Our target is a STAS/SEC14 domain-containing protein from Bacteroidota.

Here is its sequence: METIEVGKHCKITVIDHVPCIKIKWFGFPPSEEFKKGCNTALDLLVKYSFTKILTDNREAKVFAVEDQKWLNNEWLPKAQALGYRGSATLLPDDPFITFAIKNITAKRDPKMFATKFFTDEKEALRWLKQI

And here is the 94-residue minibinder we start from: MEKEIKKFFEKLLEIEKKYGVDPNNPADKLSSERQEEFQKEESKVLKKLAKVVKKSKDPEKIKKWAEKYKEKGSGELQLGIDFLKLILEEKAKR

Modelled complex:
């Protein structure tokens, strides 16, 4: 399993058997690391012709509001155009972070883009494999 | 209770002022190191404020108060206040 560290707040893993790109976030990623991590994950998704991403937020604390806007308004349309079709997200126990994450994703078109939240990684991978 | 909640809101604005963060100067303009420090500091106070808000016996008064502070803060504080309002709405349904 190939794993790439992007600064100290992001680890990216290529999961061949789903297949998907896994992005794991830690703590309080600054905007520079957040954008670099997202763009690195997209580069890998394109490189392997994958269409699915698992985002692991179980150890994440805060994502900047302007980065969330950038993700939705700039990164996501680009990723969808390049083949990104399915998103599984692992949620932390923290209700504020859960609120923030769900607030970001509320406007996605479910007919064009499958999105689902989980607390268990095995369930998330199973679901990603089935779609 | 009201004095304590007001004190926490004032602390959140004090942190934003310390870092030069406001509606026109969002946190992503900070250096990576300062952005991380800011977000740790503000998150810690917001977490304490959320606990106090959950114990409140006058949710409508607190919602009015929160709106006044929301106008003064960055997007970070605004999102935090939206979360506090959700807590108050859930509490009112009980």
């Amino acid at each position: 399993m190939e794993t790439i560290e992007v600064g100290k707040h992001c680890k990216i893993t290529v999961i061949d058997h789903v297949p998907c790109i896994k992005i794991k976030w830690f703590g309080f990623p600054p905007s520079e690391e957040f954008k670099k991590g997202c763009n690195t994950a997209l580069d890998l998704l394109v490189k392997y012709s994958f269409t699915k991403i698992l985002t692991d937020n179980r150890e994440a604390k805060v994502f900047a509001v302007e980065d969330q806007k950038w993700l939705n308004n700039e990164w996501l349309p680009k990723a969808q155009a390049l083949g990104y079709r399915g998103s599984a997200t692992l949620l932390p126990d923290d209700p504020f972070i859960t609120f923030a994450i769900k607030n970001i994703t509320a406007k996605r078109d479910p007919k064009m883009f499958a999105t689902k939240f989980f607390t268990d990684e095995k369930e998330a991978l199973r679901w990603l494999k089935q779609i | 209770m009201e004095k304590e909640i007001k004190k926490f809101f004032e602390k959140l604005l004090e942190i934003e002022k310390k870092y030069g963060v406001d509606p026109n100067n969002p946190a992503d303009k900070l250096s990576s190191e300062r952005q991380e420090e800011f977000q740790k500091e503000e998150s810690k106070v917001l977490k304490k404020l959320a606990k106090v808000v959950k114990k409140s016996k006058d949710p409508e008064k607190i919602k009015k108060w929160a709106e006044k502070y929301k106008e003064k803060g960055s997007g970070e504080l605004q999102l935090g206040i939206d979360f506090l309002k959700l807590i108050l709405e859930e509490k009112a349904k009980r």

Every structure and binding effect that follows is predicted by computation, and none is measured.

Our first candidate carries two replacements in the binder, E60→D and E76→D, and its predicted binding strength stays about the same. Position 60, on helix 3, makes no lasting contact either way. On helix 4, E76 rests against the target's A64 and V65 and hydrogen-bonds to the V65 backbone. The shorter aspartate lets go of A64 but keeps that bond, which may be why so little changes. The starting design remains the current lead.

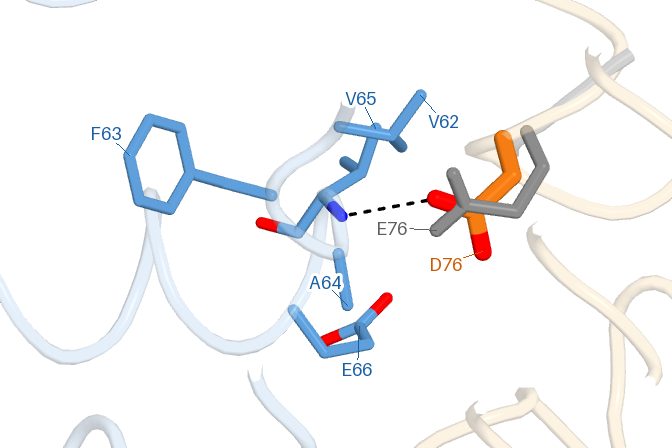
E76→D beside target A64 and V65, with the old side chain in gray, the new one in orange and target residues in blue. The close-ups each come from a single predicted structure, whose polar contacts are dashed; the text follows the consensus of the predictions, so the two can differ.

Versus the current lead, the candidate with E36→Y and D82→Y is predicted to be a far weaker binder. E36, on helix 2, hydrogen-bonds to the target's H9, while D82, on helix 4, lies against the target's F99. With both acids turned into bulky rings, the binder cannot be placed reliably, so we cannot tell which replacement does the harm.

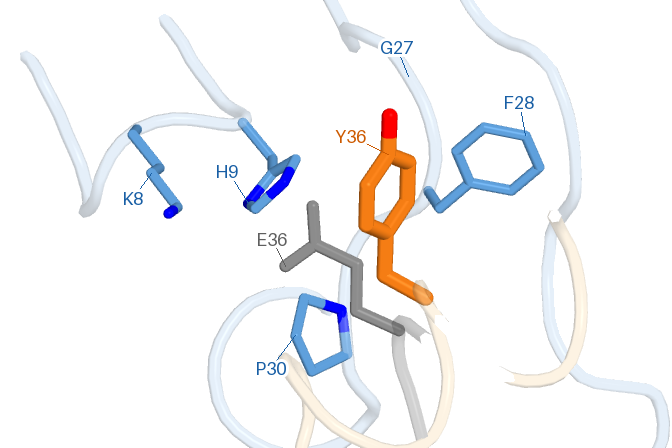
E36→Y, overlaid on the earlier design's pose, near target K8, H9 and F28.

It would seem that G75→Y with E76→R leaves computed affinity much lower. In the current lead, G75 just grazes the target's V65, and E76 holds that residue's backbone. No dependable bound structure emerges for the candidate. A tyrosine may crowd this spot, and arginine cannot accept a hydrogen bond as a carboxylate does, but both explanations are inferences.

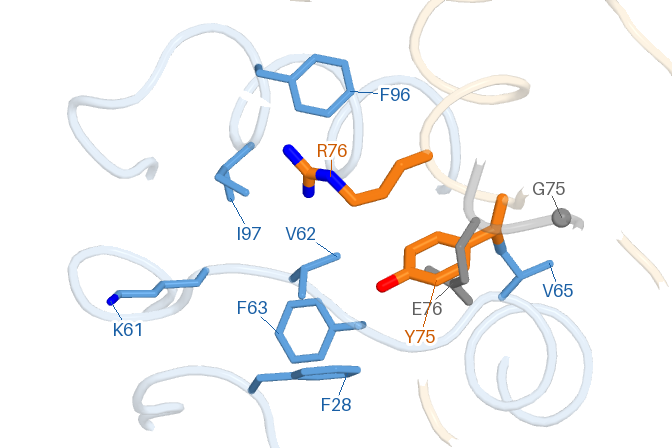
G75→Y and E76→R with target V62, F63, V65 and F96.

Now S32→R with E36→F: predicted binding deteriorates sharply. The binder's S32 sits against target P30 and hydrogen-bonds to target E32, so arginine there might look like a good charge match. Phenylalanine, however, cannot reproduce the bond from E36 to target H9. The modelled complex is too uncertain to show what either new side chain does.

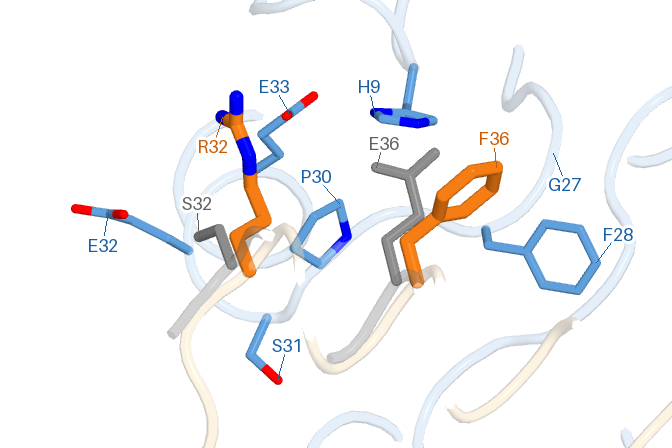
S32→R and E36→F, overlaid on the earlier design's pose, near target H9, P30 and E32.

With the current lead as the baseline, P23→I with Q39→H raises predicted affinity. Position 23 lies in a loop and has no stable contact before or after. On helix 2, Q39 touches the target's V62 and A64, and histidine keeps both while reaching the target's F28. A flat ring meeting an aromatic neighbor could explain the gain, though the replacements are not tested separately. The bond between binder S32 and target E32 is lost, yet this becomes the current lead, and both replacements carry forward.

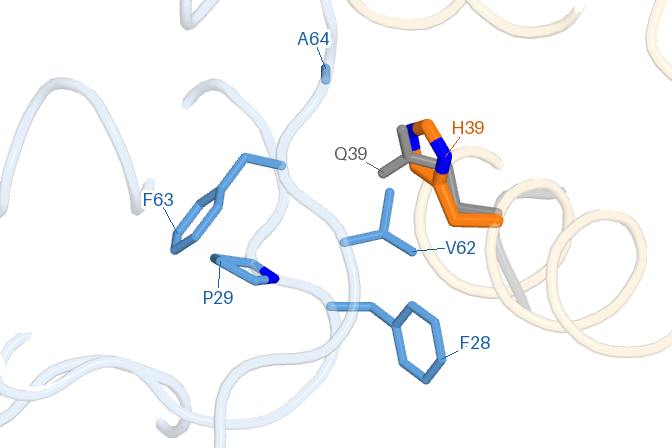
Q39→H among target F28, V62 and A64.

The candidate with S43→R and L79→I is expected to bind far less avidly than the current lead. S43, on helix 2, touches target F28, and L79, on helix 4, nestles among target V65, F96 and F99. A long, charged side chain or a leucine swapped for its beta-branched isomer could each disturb this nonpolar surface. Without a trustworthy pose, the cause stays open.

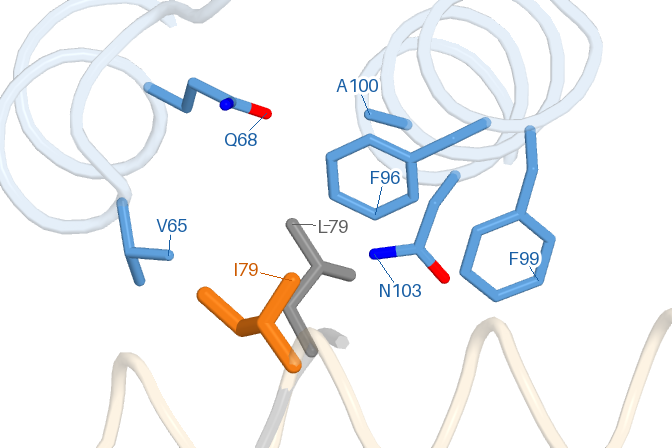
L79→I, overlaid on the earlier design's pose, near target V65, F96 and F99.

For the candidate with K40→Y and E76→V, the computed strength of binding shrinks greatly. K40, on helix 2, ordinarily leans on target F28. Again the new contacts cannot be read with confidence, but valine has no polar group to take over the bond from E76 to the backbone of target V65, which makes it a reasonable suspect.

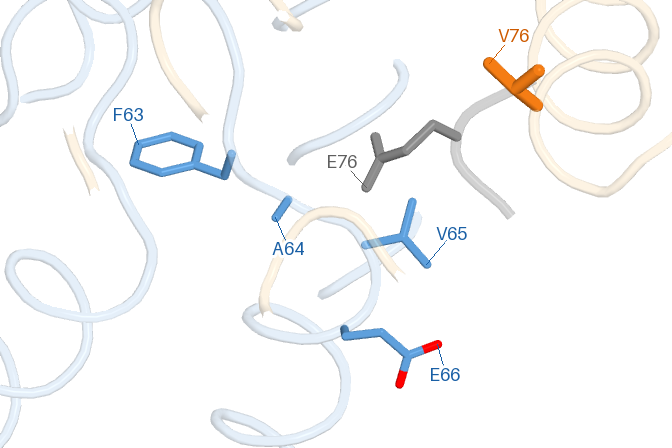
E76→V, overlaid on the earlier design's pose, beside target A64 and V65.

Versus the current lead, the candidate with D28→N and S43→Y is predicted to be the stronger binder. The binder's loop residue D28 touches target E66 and sits near another negative charge, target D67. Neutral asparagine removes that repulsion and hydrogen-bonds to D67 instead.

Meanwhile, where S43 reaches only target F28, tyrosine spreads across the target's F28, K61, V62, D94, F96 and I97, and hydrogen-bonds to D94. A ring tipped with a hydroxyl suits a greasy patch with an acid at its edge. Either replacement, or both, could account for the gain, which comes despite a lost bond between binder Q35 and target S31. We keep both in the new current lead.

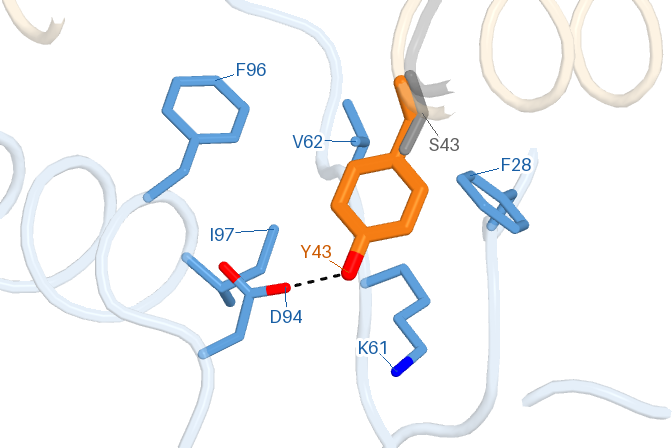
S43→Y with target F28, K61, V62, D94, F96 and I97.

It appears that L46→T with E71→K leaves modelled affinity lower. Position 71, on helix 3, makes no persistent contact in either form. Position 46, on helix 2, still touches target F96, but threonine offers that ring less nonpolar surface than leucine. Binder Y43 also slips off target I97, and binder L79 off F96, so looser packing is a plausible explanation.

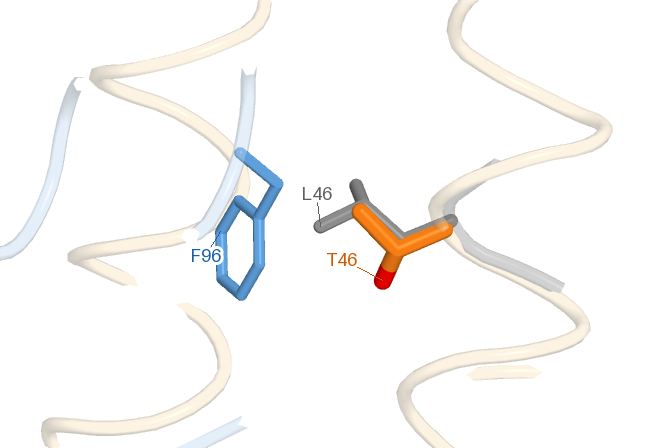
L46→T next to target F96.

Take K40→Y with L79→W: predicted binding falls well below the current lead. Tyrosine lies against target F28, as lysine does. Tryptophan keeps target V65 and finds A100, but gives up F96 and F99. Elsewhere, binder D82 leaves F99 as binder I87 and E90 move onto it. That suggests the large ring shifts how helix 4 sits.

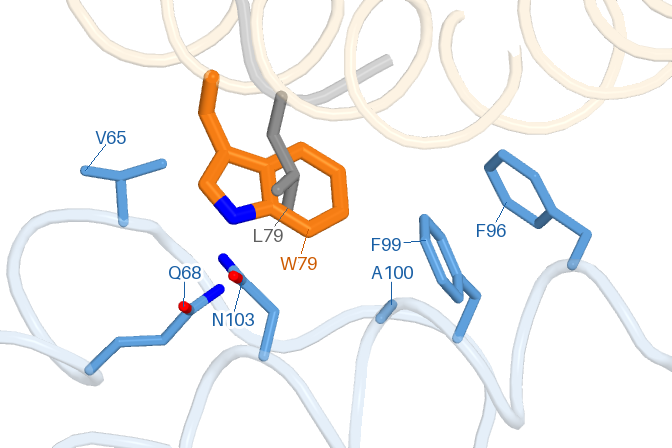
L79→W with target V65, F96, F99 and A100.

Taking the current lead as the baseline, L79→V with F83→L greatly lowers expected affinity. Valine reaches only target V65, losing both phenylalanines. One turn along helix 4, F83 covers the target's P95, F96 and F99, and leucine trades P95 for A100. Binder N28 also loses its hold on target D67. Both new residues are hydrophobic, so size and shape seem to matter here as well.

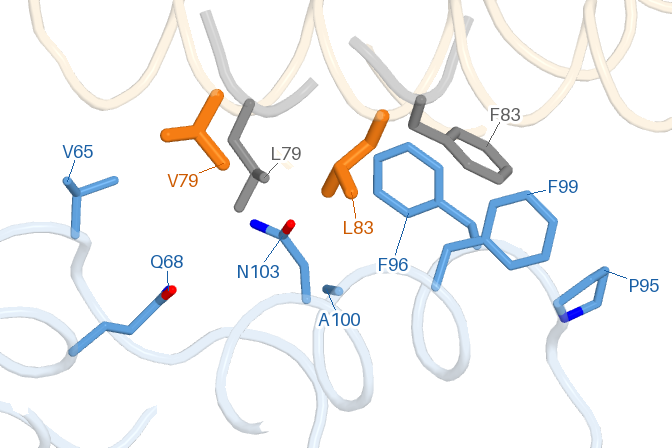
L79→V and F83→L with target V65, P95, F96 and F99.

The candidate with L46→A and E76→A should, by prediction, bind much less avidly than the current lead. A46 only brushes target F96, and A76 has no lasting contact at all, so the bond to the backbone of target V65 is gone. The link from binder N28 to target D67 goes too. Two separate footholds are trimmed together, and we cannot divide the cost between them.

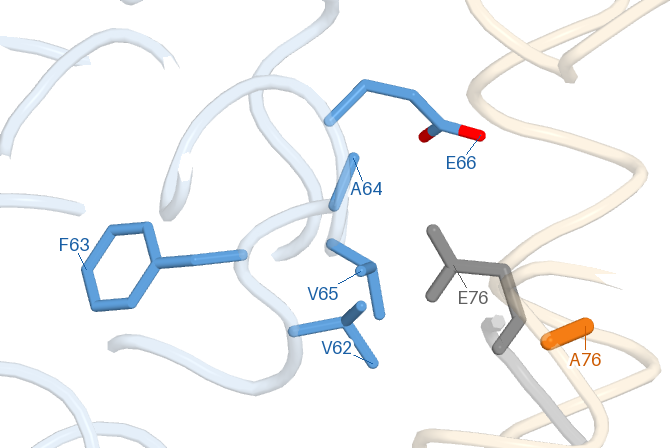
E76→A beside target A64, V65 and E66.

For the candidate with L79→R and F83→E, predicted binding strength shrinks. Arginine stays against target V65 and finds a hydrogen bond to the backbone of target F63, but leaves F96 and F99. Glutamate retains only target F96. Charged groups are probably poor partners for this aromatic patch. The drop is milder than with valine and leucine at these positions, and the contacts do not clearly say why.

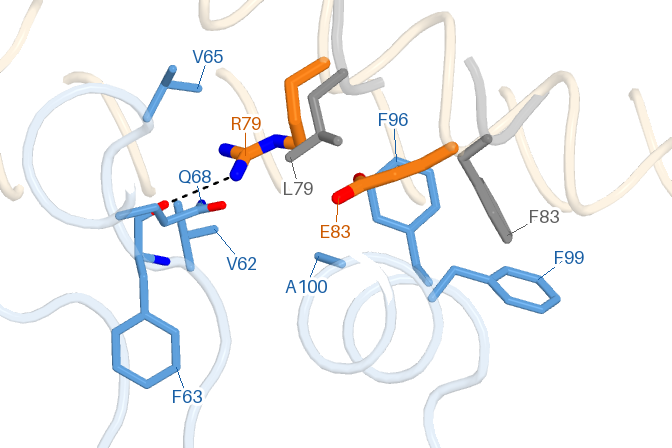
L79→R and F83→E with target F63, V65, F96 and F99.

Versus the current lead, the candidate with K40→Y and L86→F is predicted to be about as good a binder. Position 40 still meets target F28, and position 86, on helix 4, still meets target F99, so the rings find no new partners. We keep neither. Still, Y40 looks tolerable, which points to E76→V and L79→W as the likelier culprits in its earlier pairings.

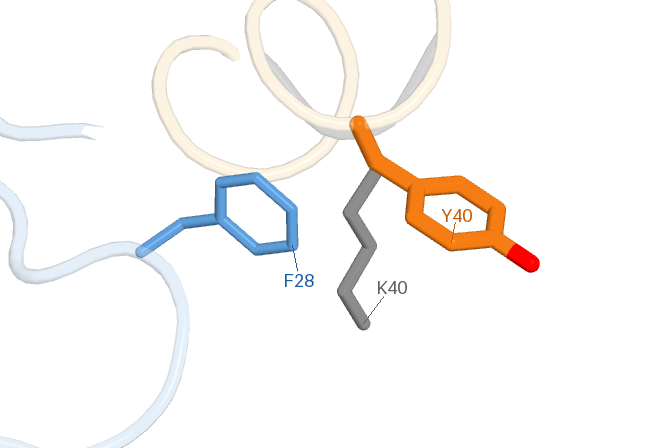
K40→Y next to target F28.

It would seem that Q35→T with F83→N leaves computed affinity far lower. On helix 2, threonine keeps Q35's contact with target P30 but loses its bond to the backbone of target S31. Asparagine at 83 touches target F96 and A100, abandoning P95 and F99. Binder Y43 and L79 both come off F96, and L79 off F99 too. The hydrophobic cluster appears to loosen, although either replacement may contribute.

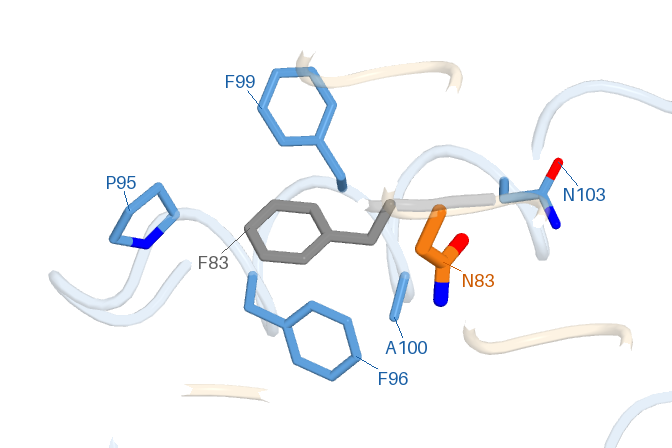
F83→N with target P95, F96, F99 and A100.

Consider W65→I with G75→A: predicted binding improves over the current lead. The binder's position 65, on helix 3, has no steady hold on the target either way. At 75, alanine's methyl group settles against target V65, which glycine hardly reaches, and alanine generally favors a helix. That is an appealing explanation, though an indirect effect of I65 cannot be excluded. Both replacements carry forward.

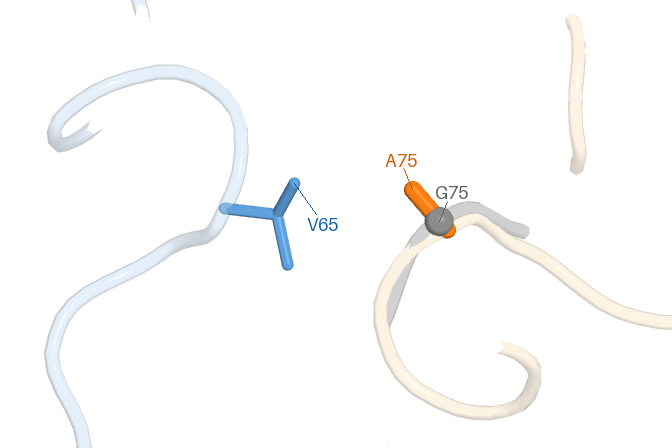
G75→A next to target V65.

That candidate is our best overall, and it is predicted to bind far better than the starting design. It combines P23→I, D28→N, Q39→H, S43→Y, W65→I and G75→A, and its interface is modelled with confidence.

Here is its sequence: MEKEIKKFFEKLLEIEKKYGVDINNPANKLSSERQEEFHKEEYKVLKKLAKVVKKSKDPEKIKKIAEKYKEKGSAELQLGIDFLKLILEEKAKR

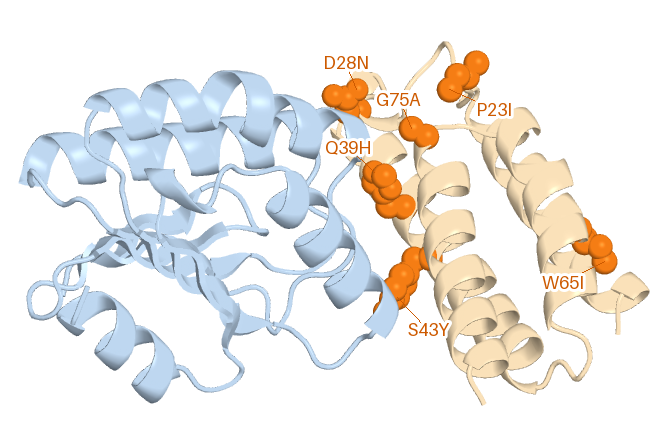
The whole final complex, with the target in pale blue, the binder in pale orange and side chains that differ from the start as orange spheres.

So what does this target want? The predictions favor closely fitted nonpolar cover for its F28, V65, F96 and F99. On the binder's helix 2, that means histidine at 39, leucine at 46, and a tyrosine at 43 that also hydrogen-bonds to target D94. On helix 4, it means a small alanine at 75, leucine at 79 and phenylalanine at 83. Binder positions 40 and 86 appear to accept rings without benefit, while I23 and I65 have no demonstrated role of their own.

Around that center, the predictions favor polar partners: an acid at binder position 76, glutamate or aspartate, for the backbone of target V65, and a neutral amide at binder position 28 beside the target's acidic E66 and D67. They also favor keeping binder Q35 for the backbone of target S31, and binder E36 for target K8 and H9.

Since the replacements come in pairs, the warnings are inferences. The predictions disfavor designs that put an aromatic ring at binder position 36, remove the acid at 76, shorten L46, or change the size, shape or polarity of L79 and F83.